User: An aspartate on a helix, with leucines and a methionine nearby, marks this site on a Y4mF family transcriptional regulator from Paracoccaceae. What does an antibody Fv need to bind there?

Target: MIVDTNMTASSITSVSTAEELGRAIRARRLALGLHQADVAMQSGVSAPTVSAIENGKETARIGLVLQICRDLGLQITLST

Starting Fv: VH: QVQLQESGPGLVKPSQTLSLTCSFSGFSVSPSHDNFGWIRQPSGKGLEWLAYIFPENRKSYNPSLKSRLTISKDTSKNQVSLKITSVTAADTAVYFCARVHLFSFDYWGQGTLVTVSS VL: DIQMTQSTSSLSASVGDRVTITCRASQRISNRLAWYQQKPGKAVKLLIYYASNLQSGVPSRFSGSGSGTDYTLTISSLQQEDFATYFCQQFGSTPWTFGQGTKLEIK

The predicted pose of the binder on its target:
């Protein structure tokens, strides 16, 4: 039996659109108490880029989106 | 597993340049996106932040030492380096490198002692 | 520069005690604060980031709280392995600065 209070495994969100993913990214950032500029500095992007991704920009570069997710500790999984 | 290890000269004479190297391993998929900093601790004293390096060559230095410090990163060698010019006895300390994640030092090396003495 | 003050330099407590360690910033830092544990011969360990977020792998008996200029680290039930020196650090502005440390001694 594993008891690890640092695990967030029970907080799983299904996303199918850029808007849904953007909202999940924003929610995670706010839960950590971060500003968009903090994420931008960490990820090596601009604050407007972070804002656009959070607002669901459908043409956002997927590499930057995945980088921001990793930096916020969001794990993206695929299911069939 | 994340690992950092400082390497330094041990003993440096006053007025010389102190050069430190931090070797890192076990980090993220893209080492070019990992951020690092240097911290020092004189014997029996508090911790002093020296510098950080973030992506896109974004650097910052403690202004109390700013003209004497140079931080650099070489991802091909998995190394971060710090140079301190014109050292004095006040630069005697244990020197740490650490990864910066979300502005906190989430992994530290064990530190390397540098003594500045004639 | 933002000065970080830990008003207690040394604190004695027993295993099982609830311990609080305080840190005060010379100006507001908007929760941009971390807590670290330092033991002789071991690498410094991050405990808490952004004032209240528990670092992965850190026991849940550790917690952080506070806002503005006043921040606390709490150990809800002190364990033998918690004997260490604890530092706060602000990252609200450069230079990033540390408190002078609180040495926790177990009776």

Expert: The structures are computer models, and every effect on binding is predicted from them rather than measured. Numbering runs sequentially along each chain, not by an antibody scheme. That aspartate, target D38, starts in a salt bridge with light-chain R32. Each round is compared with the baseline, the best design so far.

User: Any binding penalty from heavy-chain Y52→D + F54→D?

Expert: None predicted, and no bonus either, so the baseline stays. Both CDR-H2 rings rest on target M41, while the aspartates make no lasting contact. The pose shifts and heavy-chain H101 gains a hydrogen bond to target Q42, which may offset the losses.

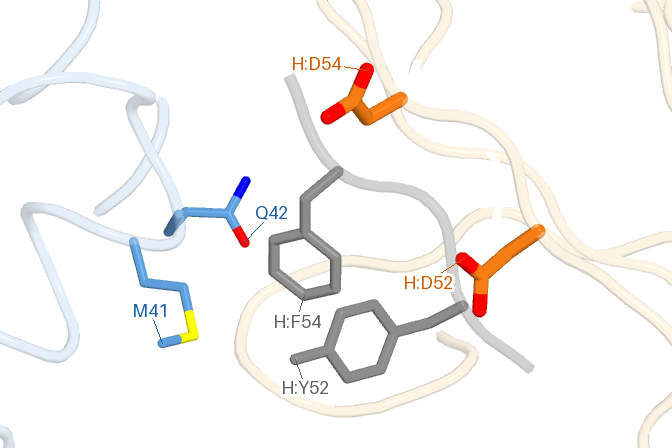
Heavy-chain Y52→D + F54→D, with old side chains gray, new ones orange, and target M41 and Q42 blue. The close-ups each come from a single predicted structure, whose polar contacts are dashed; the text goes by what most predictions agree on, which may be fewer bonds.

User: Where does heavy-chain Y52→F + L102→I + light-chain Y49→F land relative to the baseline?

Expert: Far below it in predicted binding. The original residues touch target M41, L34, Q42 and L32. The mutations are conservative, yet the variant cannot be placed reliably, so contacts don't explain the drop.

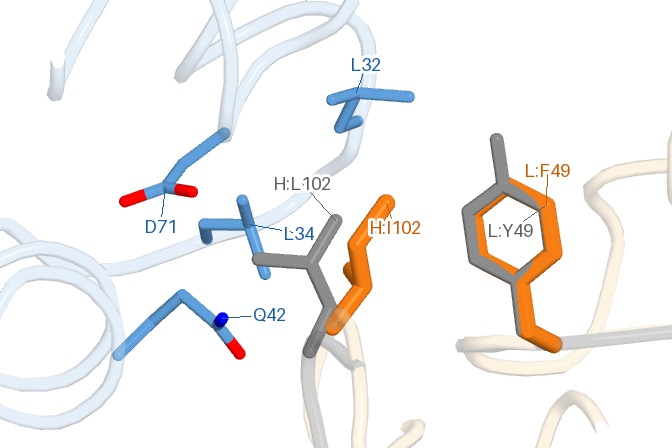
Heavy-chain L102→I + light-chain Y49→F, overlaid on the baseline pose beside target L32, L34 and Q42.

User: Does heavy-chain R58→W + F103→V lose affinity?

Expert: Yes, predicted affinity falls. Tryptophan gives up the arginine's contact with target M41. In CDR-H3, phenylalanine lies against target D38 and M41, whereas valine only grazes L34 and D38. Either loss could matter.

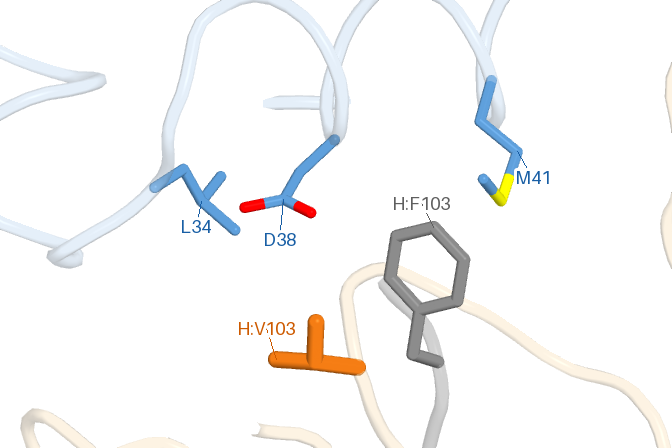
Heavy-chain F103→V with target L34, D38 and M41.

User: Would heavy-chain E56→K + light-chain T94→W bind better or worse?

Expert: Much worse, by prediction. The glutamate only brushes target G44, and the threonine has no stable contact. Without a dependable pose for the variant, neither the charge reversal nor the added bulk can be blamed.

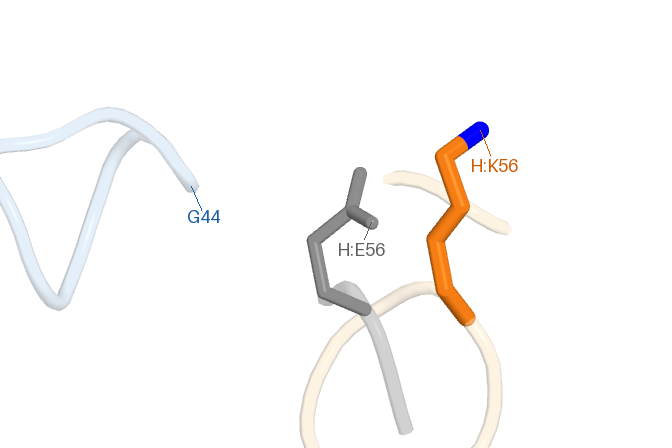
Heavy-chain E56→K, overlaid on the baseline pose near target G44.

User: True or false: heavy-chain H101→W + L102→F + S104→T would cost some binding.

Expert: False; predicted binding improves, and this becomes the baseline. In CDR-H3, the leucine reaches target L34 and Q42. Phenylalanine keeps both, along with its backbone hydrogen bond to Q42, and adds target D38, V39, D71 and L72, suggesting that it fills a largely hydrophobic pocket better. Tryptophan retains the histidine's hydrogen bond to the target D71 backbone and also meets target L32. Threonine, like serine, makes no steady contact. No single mutation can take the credit.

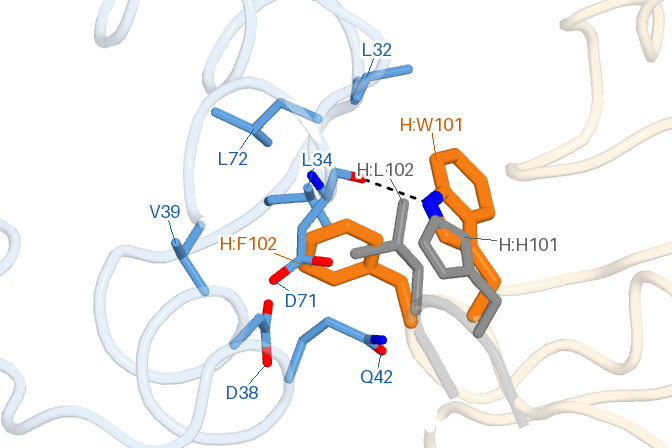
Heavy-chain H101→W + L102→F among target L32, L34, V39, Q42, D71 and L72.

User: Is there a penalty for heavy-chain F103→Y + light-chain R32→N?

Expert: Yes, a large predicted one. Tyrosine keeps target M41 but leaves D38, and the short, neutral asparagine in CDR-L1 loses the salt bridge. Both withdraw from target D38, a plausible cause.

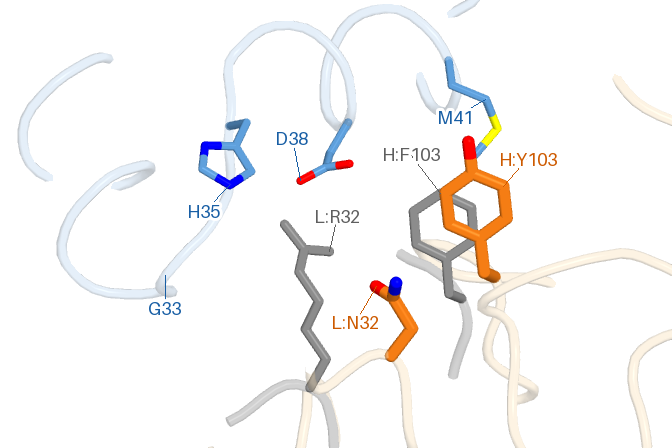
Heavy-chain F103→Y + light-chain R32→N with target D38 and M41.

User: Where does heavy-chain R58→K + light-chain F91→L land?

Expert: Above the baseline in the predictions, so both mutations carry forward. The arginine hydrogen-bonds to the backbone of target A40 and M41, while lysine merely skims M41. Neither residue at light-chain 91 engages the target, so the contacts leave the gain unexplained.

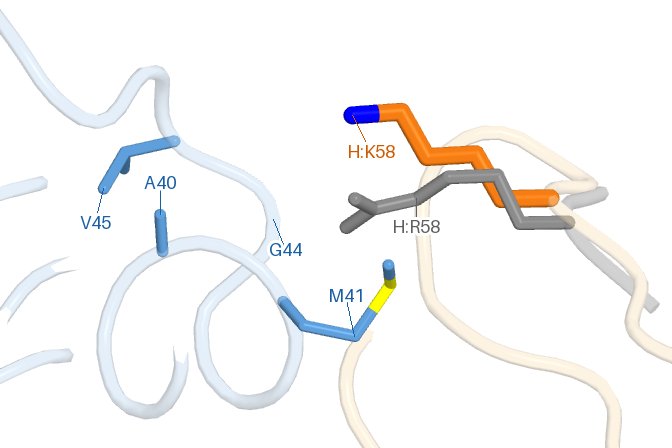
Heavy-chain R58→K near target A40 and M41.

User: Is affinity lost with heavy-chain D34→N + N57→D?

Expert: No, computed affinity is preserved, and the baseline stays. A negative charge moves from CDR-H1 to CDR-H2, between positions with no stable target contact before or after.

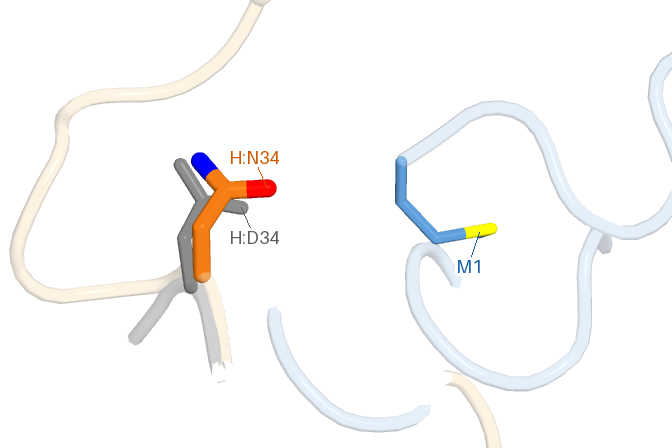
Heavy-chain D34→N with target M1.

User: Would heavy-chain W101→M + light-chain R32→Y bind better or worse?

Expert: It is expected to bind far worse. No trustworthy pose emerges, but methionine cannot donate the tryptophan's hydrogen bond to target D71, and tyrosine cannot form a salt bridge with target D38.

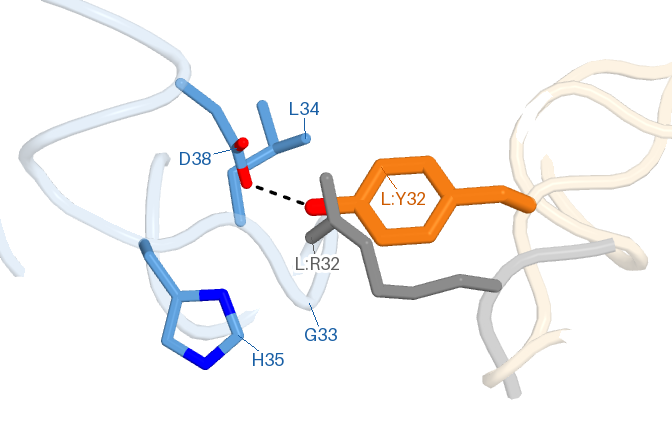
Light-chain R32→Y near target H35 and D38.

User: True or false: heavy-chain K58→V + V100→N + W101→K would cost binding.

Expert: True; predicted binding drops sharply. The original lysine and valine lightly touch target M41 and Q42, and the tryptophan bonds to the target D71 backbone. Making CDR-H3 more polar beside a hydrophobic patch may hurt, though the variant's pose is too uncertain to tell.

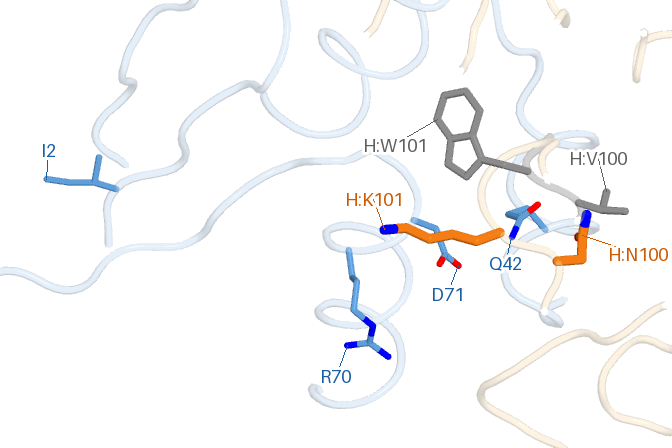
Heavy-chain V100→N + W101→K with target Q42, R70 and D71.

User: Any penalty from heavy-chain N35→Q + R99→I?

Expert: Yes, a steep one is predicted. Asparagine hydrogen-bonds to both the backbone and side chain of target Q42; the longer glutamine keeps only the backbone bond, plus some packing. Isoleucine loses the arginine's faint touch on target M1, and heavy-chain P55 comes off target Q42 and S43. A disturbed fit around Q42 may be responsible.

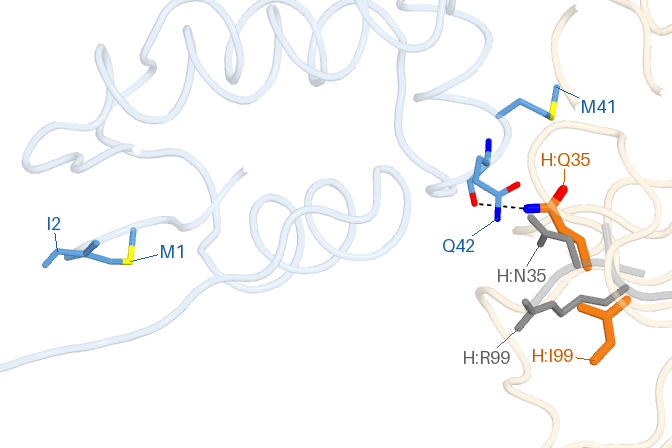
Heavy-chain N35→Q + R99→I with target M1 and Q42.

User: Where does heavy-chain H33→Q + D34→L stand against the baseline?

Expert: On par in predicted binding, so it isn't adopted. Histidine rests against target Q67, and glutamine adds hydrogen bonds to target Q67 and R70, perhaps only replacing bonds to water. Heavy-chain position 34 remains unengaged.

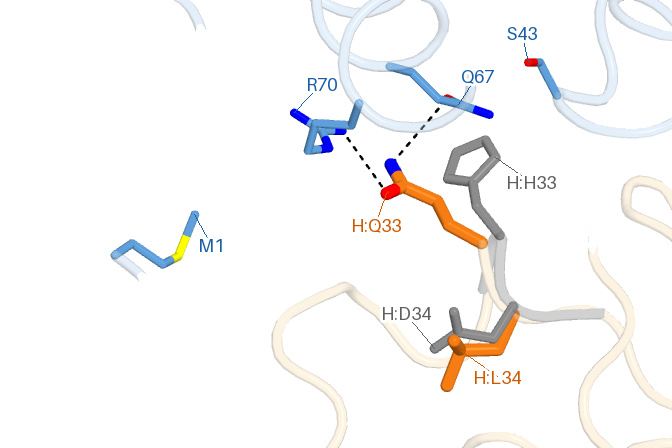
Heavy-chain H33→Q + D34→L with target Q67 and R70.

User: Does heavy-chain S28→N + F102→Y + light-chain R32→D lose affinity?

Expert: Yes, the computed loss is large. The serine originally touches target M1, and the variant has no reliable pose. Tyrosine could push a hydroxyl into the phenylalanine's greasy pocket, and aspartate could repel target D38, but both are inferences.

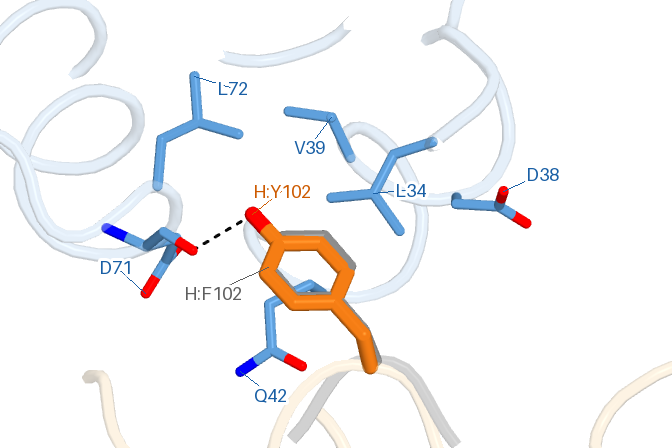
Heavy-chain F102→Y among target L34, V39, Q42 and L72.

User: Better or worse with heavy-chain P55→S + light-chain R32→Y?

Expert: Far worse, as modelled. Serine gives up the proline's packing on target Q42, S43 and G44, and the pose shifts. Tyrosine hydrogen-bonds to target H35 and D38 but lacks the arginine's charge. The lost packing, the lost salt bridge or both could explain it.

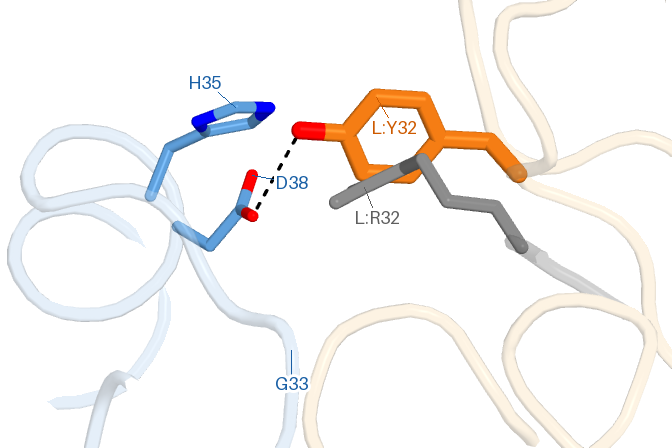
Light-chain R32→Y with target G33, H35 and D38.

User: True or false: light-chain G92→L + W96→T would cost binding.

Expert: False; it gains predicted binding and becomes the baseline. Neither CDR-L3 position holds a target contact before or after, so any effect is presumably indirect, perhaps through loop shape.

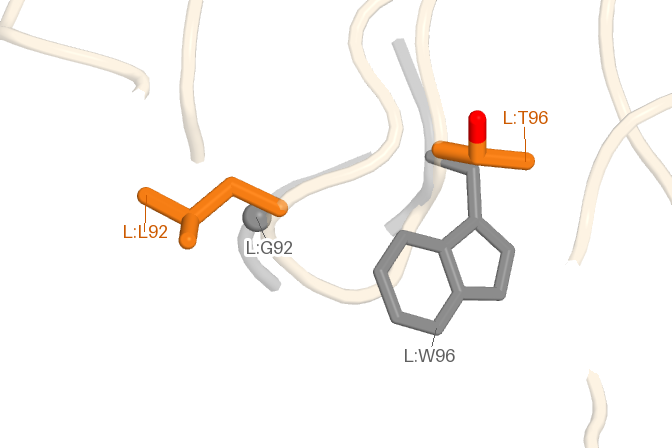
Light-chain G92→L + W96→T, with no target residue near enough to draw.

User: Any penalty from heavy-chain F54→V + W101→Y + F103→N?

Expert: Yes, a severe one in the predictions. Valine and asparagine barely reach target M41, where both phenylalanines pack, and asparagine also leaves target D38. Tyrosine touches target D71 without the tryptophan's hydrogen bond. The pose shifts too, so the causes can't be separated.

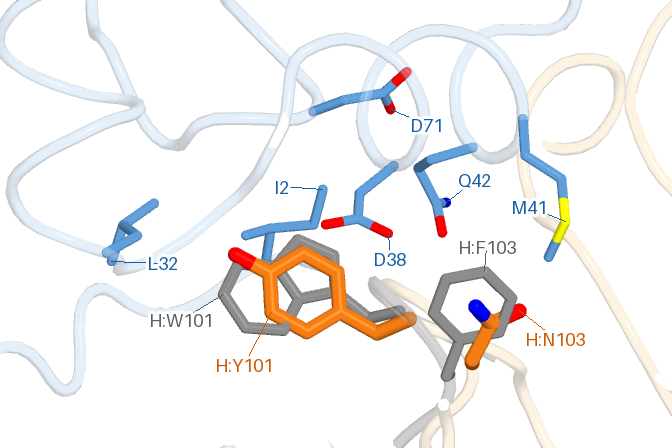
Heavy-chain W101→Y + F103→N with target D38, M41 and D71.

User: Where does heavy-chain P55→A + W101→H + F102→L land?

Expert: Far below the baseline in computed binding. Histidine keeps the bond to the target D71 backbone, but leucine retreats to target L34 and Q42, and alanine loses the proline's contact with Q42. This fits the idea that the pocket prefers phenylalanine, without isolating it.

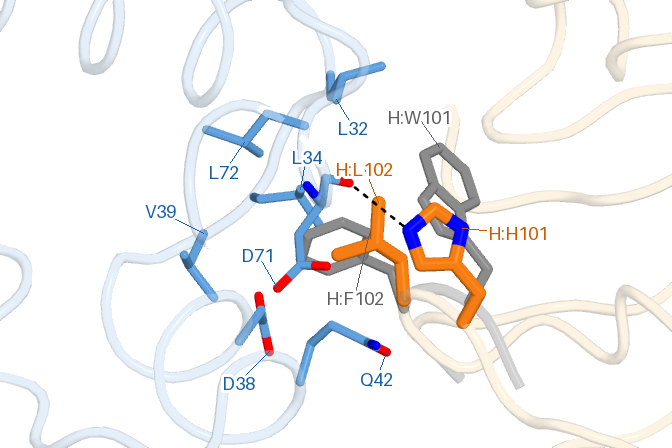
Heavy-chain W101→H + F102→L among target L34, V39, Q42, D71 and L72.

User: Which design is best overall?

Expert: The one carrying heavy-chain R58→K + H101→W + L102→F + S104→T and light-chain F91→L + G92→L + W96→T. It is predicted to bind far better than the start, with a confidently modelled interface.

Its sequence: VH: QVQLQESGPGLVKPSQTLSLTCSFSGFSVSPSHDNFGWIRQPSGKGLEWLAYIFPENKKSYNPSLKSRLTISKDTSKNQVSLKITSVTAADTAVYFCARVWFFTFDYWGQGTLVTVSS VL: DIQMTQSTSSLSASVGDRVTITCRASQRISNRLAWYQQKPGKAVKLLIYYASNLQSGVPSRFSGSGSGTDYTLTISSLQQEDFATYFCQQLLSTPTTFGQGTKLEIK

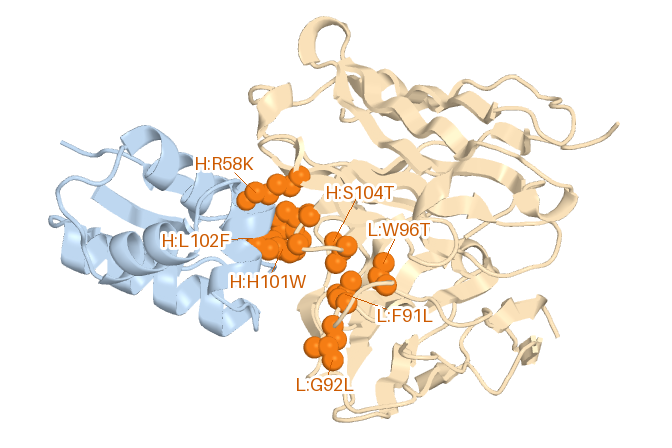
The whole complex, with the target pale blue, the Fv pale orange and the mutated side chains as orange spheres.

User: So what does this target want from a binder?

Expert: The predictions favor an aromatic heavy-chain CDR-H3: W101 donating a hydrogen bond to the target D71 backbone, F102 filling the space among target L34, V39, Q42 and L72, and F103 covering target D38 and M41. They also favor a long, positive side chain, light-chain R32, opposite target D38. Target Q42 is held by the CDR-H3 backbone, the short amide of heavy-chain N35 and the ring of heavy-chain P55.

They argue against removing that positive charge, shrinking those aromatics or making them more polar, and disturbing the fit around target Q42, although these lessons all come from combined mutations. Heavy-chain 33, 34 and 57 look tolerant, and extra hydrogen bonds at the edge bring no predicted gain. Light-chain CDR-L3 is worth varying even without direct contact, but cautiously, since mutations there accompany both gains and a large loss.